The target is a histidine phosphatase family protein from a Flavobacteriales bacterium, possibly a single domain of it. Its binding site is made mostly of loops, mixing positively charged side chains with aromatic ones.

Target sequence: MYVNFIWFGMPYFYILWIGAFKLTLMKKILFSRHAKSSWLDSSLSDHDRPLNTRGIKSAQLLSKSMHDEFDKVQEVYVSSAKRAQETALELKLDIAKMSTHKKLYTFSCTELEHFIYSIQSDAQYIQLIGHNPAFTDFVNNHSNIRIDNVPTCGMVVLQWDNANDWSDVQCEQARLLLFDVPKRQV

Starting minibinder, 63 residues: VPFDDDDGDYDDEELAAMRRWAERALERMRSGGPSSEEIQFVVMLLRRVTGEPVTPDDVLARL

The predicted pose of the binder on its target:
Amino acid sequence: MYVNFIWFGMPYFYILWIGAFKLTLMKKILFSRHAKSSWLDSSLSDHDRPLNTRGIKSAQLLSKSMHDEFDKVQEVYVSSAKRAQETALELKLDIAKMSTHKKLYTFSCTELEHFIYSIQSDAQYIQLIGHNPAFTDFVNNHSNIRIDNVPTCGMVVLQWDNANDWSDVQCEQARLLLFDVPKRQV
Amino acid sequence: VPFDDDDGDYDDEELAAMRRWAERALERMRSGGPSSEEIQFVVMLLRRVTGEPVTPDDVLARL
């Protein structure tokens, strides 16, 4: 004598647990390329080049148009480069959320990847202020959509739906949620 | 991937300054030895100001 029982349901409690756990998984990055910088003083190092007048105006416009998105960001990681530091100030970002990182002064996608994967923060939504080609290459290597270029003052949002730690973002393709570029003034 | 700032939005004074910057960087590399990062930076500068497909070897040849 034998009895065949076929049951394929998950317990309701187990299903709720999986759903709740997945809802806490998420990482999101707002990539913000620094504003247009000045080349006029060739006695400076590249690290120390400031913004130019057009760059200041563009960042000030973005401080208004992107205000609501900037308010959602939990932590802001800023390249040590003068142009990145000045961009953060002209964007009117919350100083209490900001930290300065020499390792974000990089043009290498690989170095940018190492920085991102090593972040030890519970934050789910961070902002990086940094440089090309590292930003453009990162977006194109890691997102579902390819873009031509992240221009100065360009804003890109990538989201990883299943990342628990920042190191997990290397295992999953991101969704590109926003690509915003400054409009030219006539 | 084109490395460009807003499709060449530099005026002539800025382009001239970028050329001077590249020359000073070359002089520093001649006296202090090149780094990979500094070479790549000058490659990007010269591509912007000339519109030519400048390579790291082109920069090294100028040293």

The binder's acidic N-terminal loop forms salt bridges with target Arg33 and Arg54, while its first two helices gather around target Trp39. Every structure and binding effect described here is computed rather than measured.

## Variant 1: D5L

Following D5L, the binder is predicted to bind the target far more tightly. Binder Asp5, in the acidic loop, pairs with target Arg33. Leucine instead rests against target Trp39 and holds Arg33 through its backbone, while binder Asp4 gains salt bridges to target Arg33 and Arg83. The loop seems to profit from adding a hydrophobic contact while a neighbor takes over the charge pairing. D5L is carried forward.

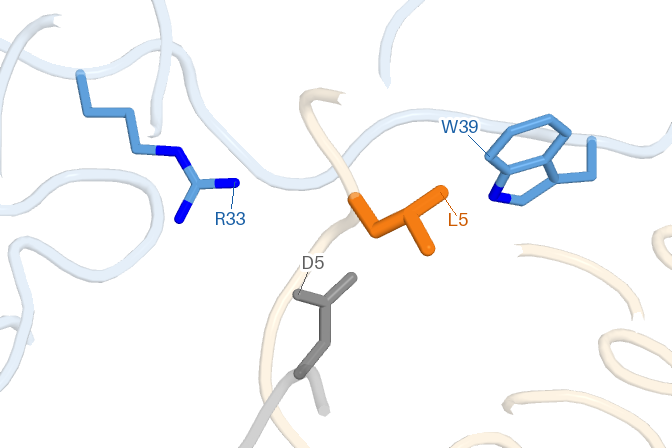
D5L beside target Arg33 and Trp39, with the old binder laid onto the new pose, the old side chain gray, the new one orange and target residues blue. Each close-up shows one of several predicted models, with close polar atoms joined by dashes; the text counts only contacts that most of the models share.

## Variant 2: L5D + W21A

The binder with L5D + W21A is expected to bind far less avidly than the running best. Restoring Asp5 removes leucine's contact with target Trp39. In the binder's first helix, Trp21 spreads across target Trp39, Ser42, Ser45, Asp46 and Arg49, whereas alanine only grazes Ser42. Both losses plausibly contribute.

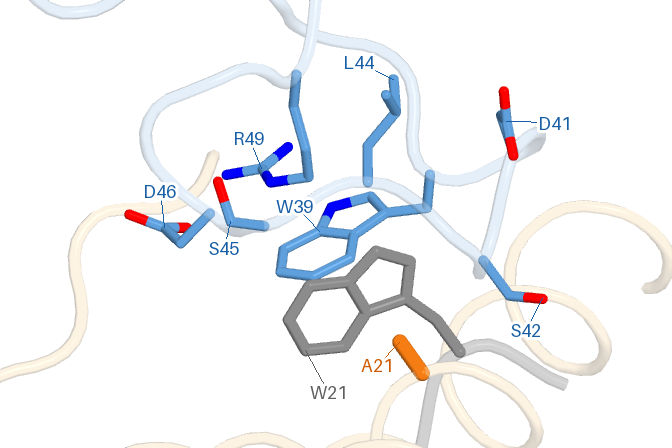
W21A beside target residues including Trp39, Ser42, Asp46 and Arg49.

## Variant 3: D4P

The change is D4P, and the predicted hold on the target is much looser. Binder Asp4 bridges target Arg33 and Arg83 and hydrogen-bonds to His34 and His131. Proline offers only a backbone bond to Arg33 and contact with target Asn132 and Pro133, probably leaving this basic pocket without a suitable partner.

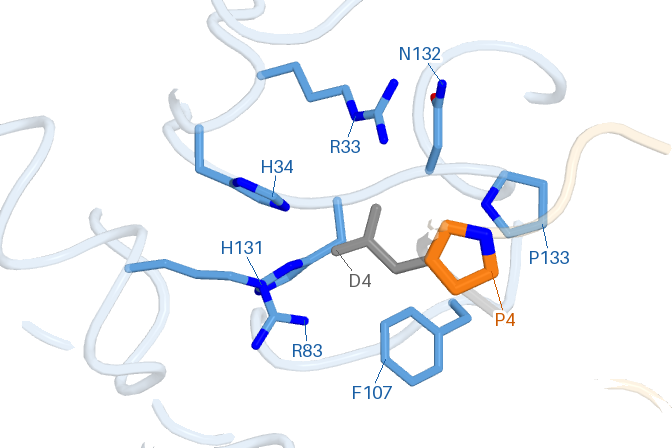
D4P among target residues including Arg33, His34, Arg83 and His131.

## Variant 4: D4N + R20S

Introduced into the running best, D4N + R20S produces a large loss in predicted binding. The binder cannot be placed reliably, so its new contacts are unknown. Binder Arg20 only brushes target Leu40 and Ser42, which makes the lost charge of Asp4 the likelier cause, though neither mutation is isolated.

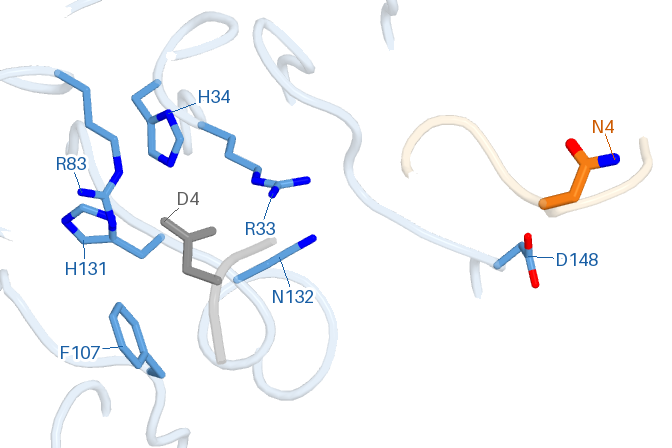
D4N laid onto the earlier pose, near target Arg33, His34 and Arg83.

## Variant 5: D4N + A17I

Following D4N + A17I, the binder is predicted to bind far less tightly. Again, no trustworthy pose emerges. Isoleucine might crowd target Trp39 and Leu40, where binder Ala17 sits, but the mutation shared with the previous variant suggests that a neutral amide cannot replace the carboxylate at position 4.

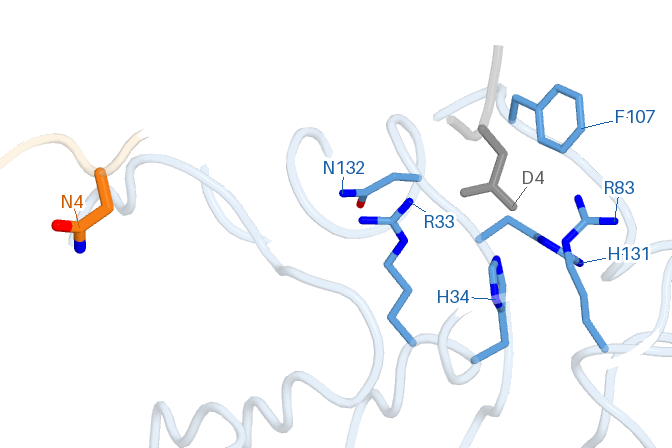
D4N superimposed on the earlier pose, with target Arg33, Arg83 and His131.

## Variant 6: W21S

The binder with W21S is expected to bind less avidly than the running best. Serine still reaches target Ser42 but gives up the rest of tryptophan's footprint, including a hydrogen bond to the backbone of target Leu44. It is presumably too small to cover this surface.

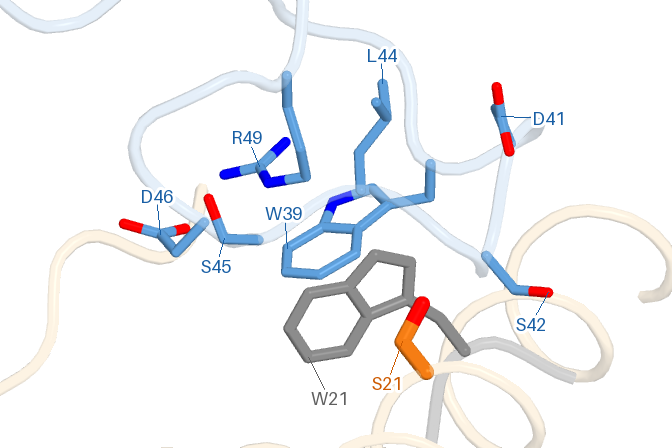
W21S facing target Trp39, Ser42, Leu44 and their neighbors.

## Variant 7: Y10H + E27A

With Y10H + E27A, the modelled hold on the target is tighter. Neither site explains why: binder residue 10 skims target Lys36 and Trp39 both before and after, and residue 27, in the first helix, makes no lasting contact. Elsewhere, binder Asp9 gains a salt bridge to target Lys36, while binder Asp4 loses its bridge to target Arg83. Both mutations are carried forward, with the credit unassigned.

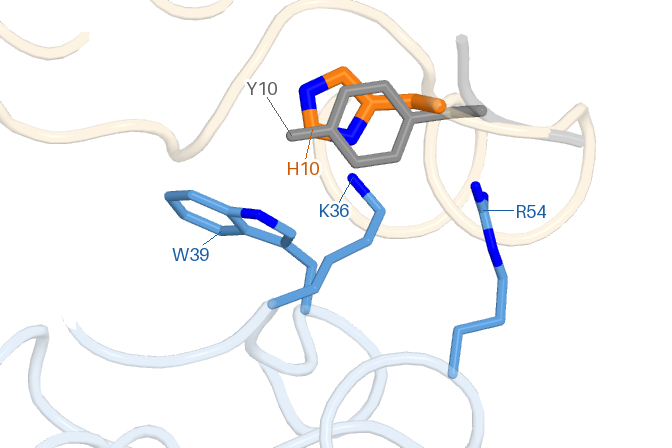
Y10H near target Lys36, Trp39 and Arg54.

## Variant 8: D7K + F41R

Introducing D7K + F41R produces a large loss in computed binding. Binder Asp7 pairs with target Arg33 and hydrogen-bonds to Asn149 and Thr152, and lysine keeps none of this. In the second helix, binder Arg41 trades phenylalanine's contact with target Trp39 for a salt bridge to target Asp46, but lies near target Arg83. The pose shifts, perhaps because extra positive charge suits this basic site poorly.

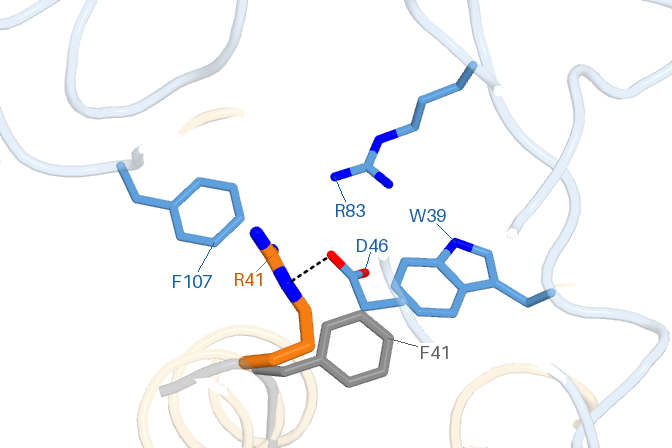
F41R with target Trp39, Asp46, Arg83 and Phe107, the old binder laid onto the new pose.

## Variant 9: D9E

Following D9E, the binder is predicted to bind less tightly. This loop position keeps its backbone hydrogen bond to target Arg54 but loses its salt bridges to target Lys36 and Arg54. The charge is unchanged, so glutamate's extra methylene probably puts the carboxylate out of position.

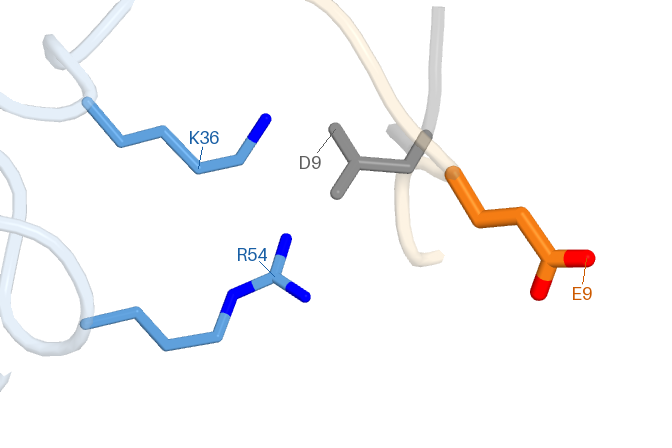
D9E with target Lys36 and Arg54.

## Variant 10: P2A

The binder with P2A is expected to bind more avidly than the running best. Alanine lies against target Pro133 just as proline does, while binder Asp4 gains a backbone hydrogen bond to target Arg83. Removing proline's rigid ring may let the loop settle more comfortably. P2A is carried forward.

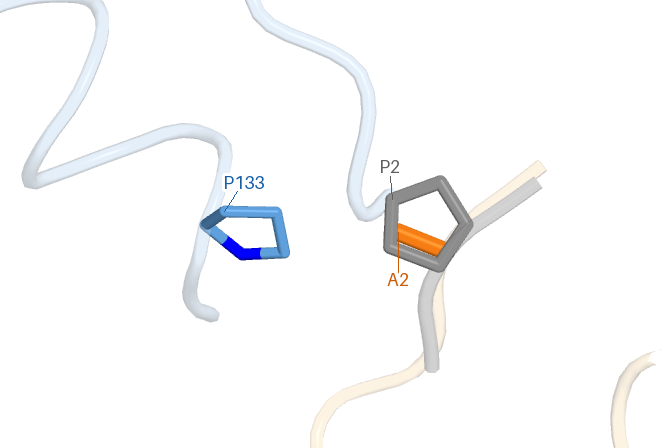
P2A next to target Pro133.

## Variant 11: F3L

The change is F3L, and the computed hold is much looser. In the binder's loop, Phe3 presses against target Phe107, whereas leucine makes only glancing contact with Phe107, Asn132 and Pro133. Binder Asp4 and Asp6 also lose backbone hydrogen bonds, suggesting that the aromatic pairing helps position the loop.

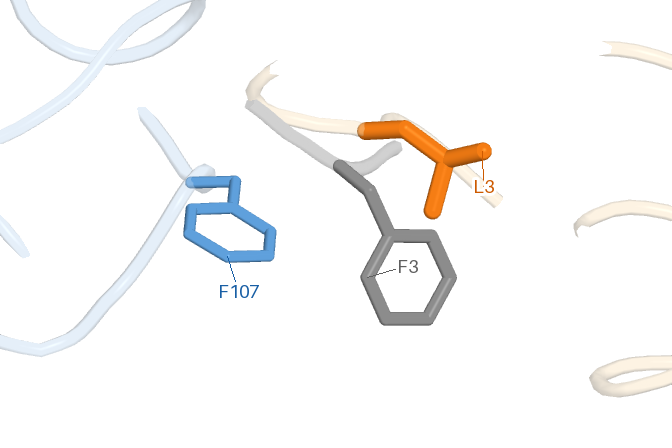
F3L next to target Phe107.

## Variant 12: E37F

Introduced into the running best, E37F produces a loss in predicted binding. Neither side chain at this second-helix position steadily touches the target, so direct contacts do not explain the result. Interactions lapse elsewhere, including the salt bridge from binder Glu14 to target Lys36.

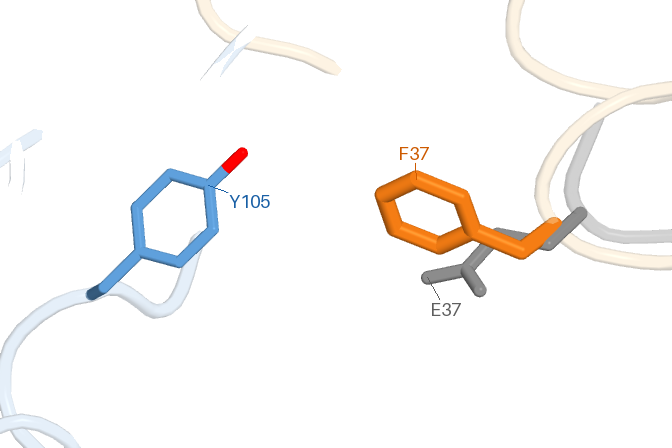
E37F with target Tyr105.

## Variant 13: A17G

Following A17G, the binder is predicted to bind about as tightly as the running best. Without alanine's methyl group, contact with target Trp39 fades. Other contacts reshuffle and may compensate, including a new hydrogen bond from binder Arg20 to the backbone of target Leu40. The running best keeps Ala17.

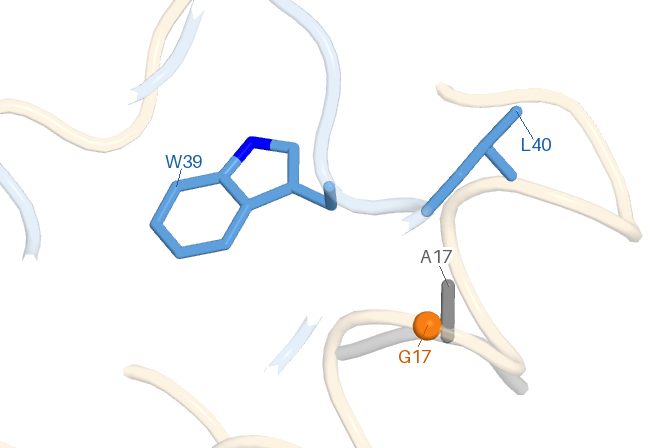
A17G beside target Trp39 and Leu40.

## Variant 14: F3P

The binder with F3P is expected to bind less avidly than the running best. Proline maintains contact with target Phe107 and binder Val1 joins in, which may explain why the loss is milder than with leucine. Binder Asp4 nevertheless loses its backbone bonds to target Arg49 and Arg83 in both cases.

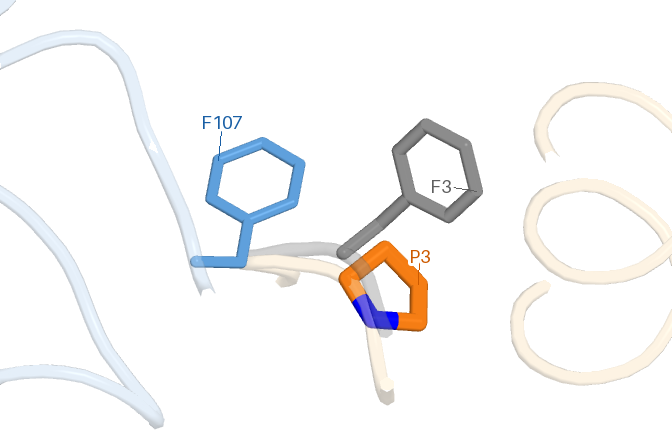
F3P beside target Phe107.

## Variant 15: D7Y

With D7Y, the predicted hold on the target is much looser. Binder Asp7 fits among target Arg33, Asn149, Pro151 and Thr152, while the tyrosine variant has no dependable pose to inspect. A bulky neutral ring cannot form the salt bridge to Arg33 and may not fit the space.

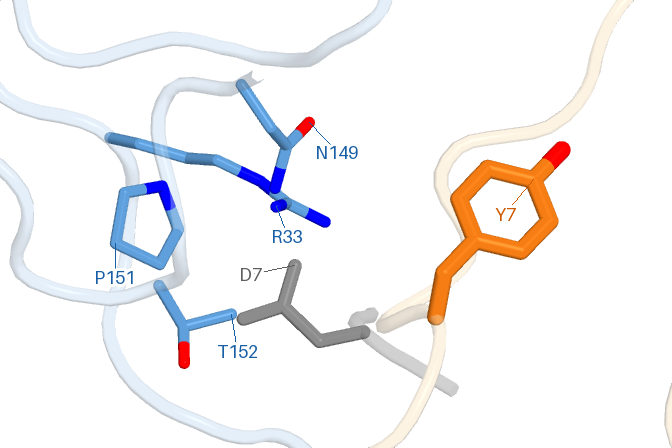
D7Y with target Arg33, Asn149, Pro151 and Thr152.

## Variant 16: W21N

Introducing W21N produces a loss in modelled binding. Asparagine preserves tryptophan's hydrogen bond to the backbone of target Trp39 and still touches Ser42, but no longer reaches target Asp41, Leu44, Ser45, Asp46 or Arg49. Together with the alanine and serine variants, this suggests that broad coverage matters here.

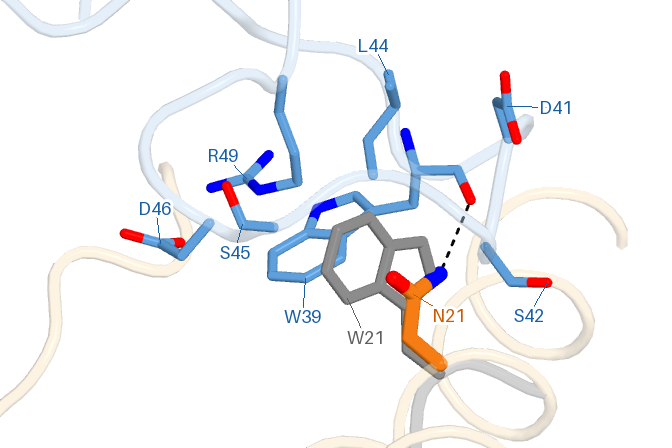
W21N facing target Trp39, Ser42, Asp46, Arg49 and nearby residues.

## Variant 17: E37F + R48K

Following E37F + R48K, the binder is predicted to bind far less tightly. Neither second-helix position has a steady target contact before or after, though binder Asp4 and Asp6 lose backbone hydrogen bonds. E37F alone costs less, so R48K appears to deepen the loss, for reasons the contacts leave unclear.

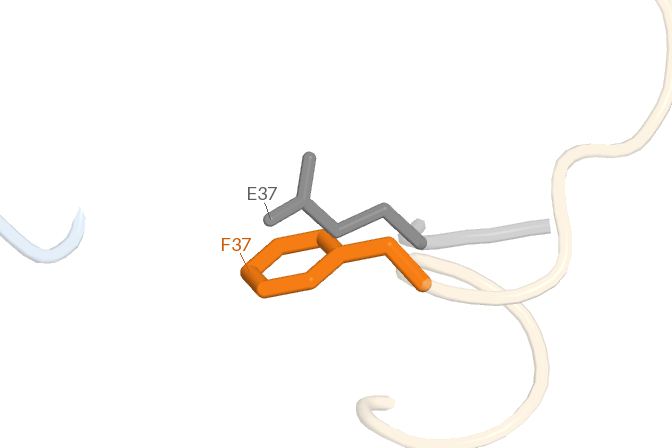
E37F, with no target residue close enough to draw.

## What the predictions favor

The best design overall is variant 10, which carries P2A + D5L + Y10H + E27A. Its interface is modelled with confidence, and it is predicted to bind far better than the starting design.

Final sequence: VAFDLDDGDHDDEELAAMRRWAERALARMRSGGPSSEEIQFVVMLLRRVTGEPVTPDDVLARL

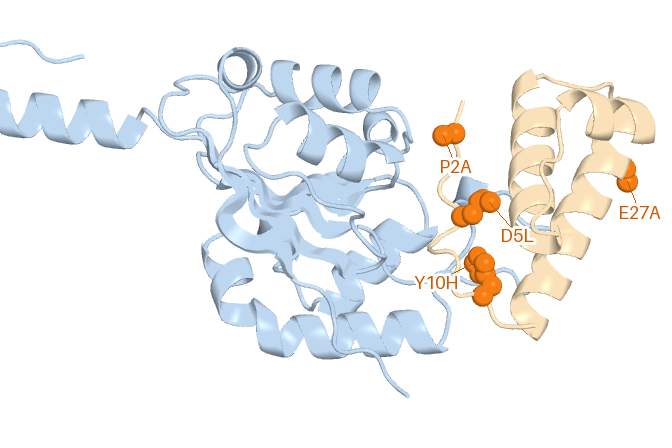
The whole final complex, with the target pale blue, the binder pale orange and side chains that differ from the start as orange spheres.

The predictions favor an acidic loop with precisely placed aspartates. Binder Asp4 and Asp7 both engage target Arg33, and binder Asp9 meets target Lys36, where even glutamate is a poorer fit. Alongside these charges, the loop benefits from hydrophobic side chains: phenylalanine at position 3 against target Phe107, and leucine at position 5 against target Trp39. Alanine is preferred to proline at position 2.

On the helices, the predictions favor a large aromatic residue at binder position 21, covering the target from Trp39 to Arg49. Binder Ala17, Met18 and Leu45 also meet target Trp39, and position 17 tolerates glycine. Binder Glu37 and Arg48 are best retained, despite lacking steady contacts. The changes to avoid are shrinking Trp21, replacing Phe3 with leucine or proline, removing the negative charge at position 4 or 7 and, probably, bringing positive charge near the target's arginines.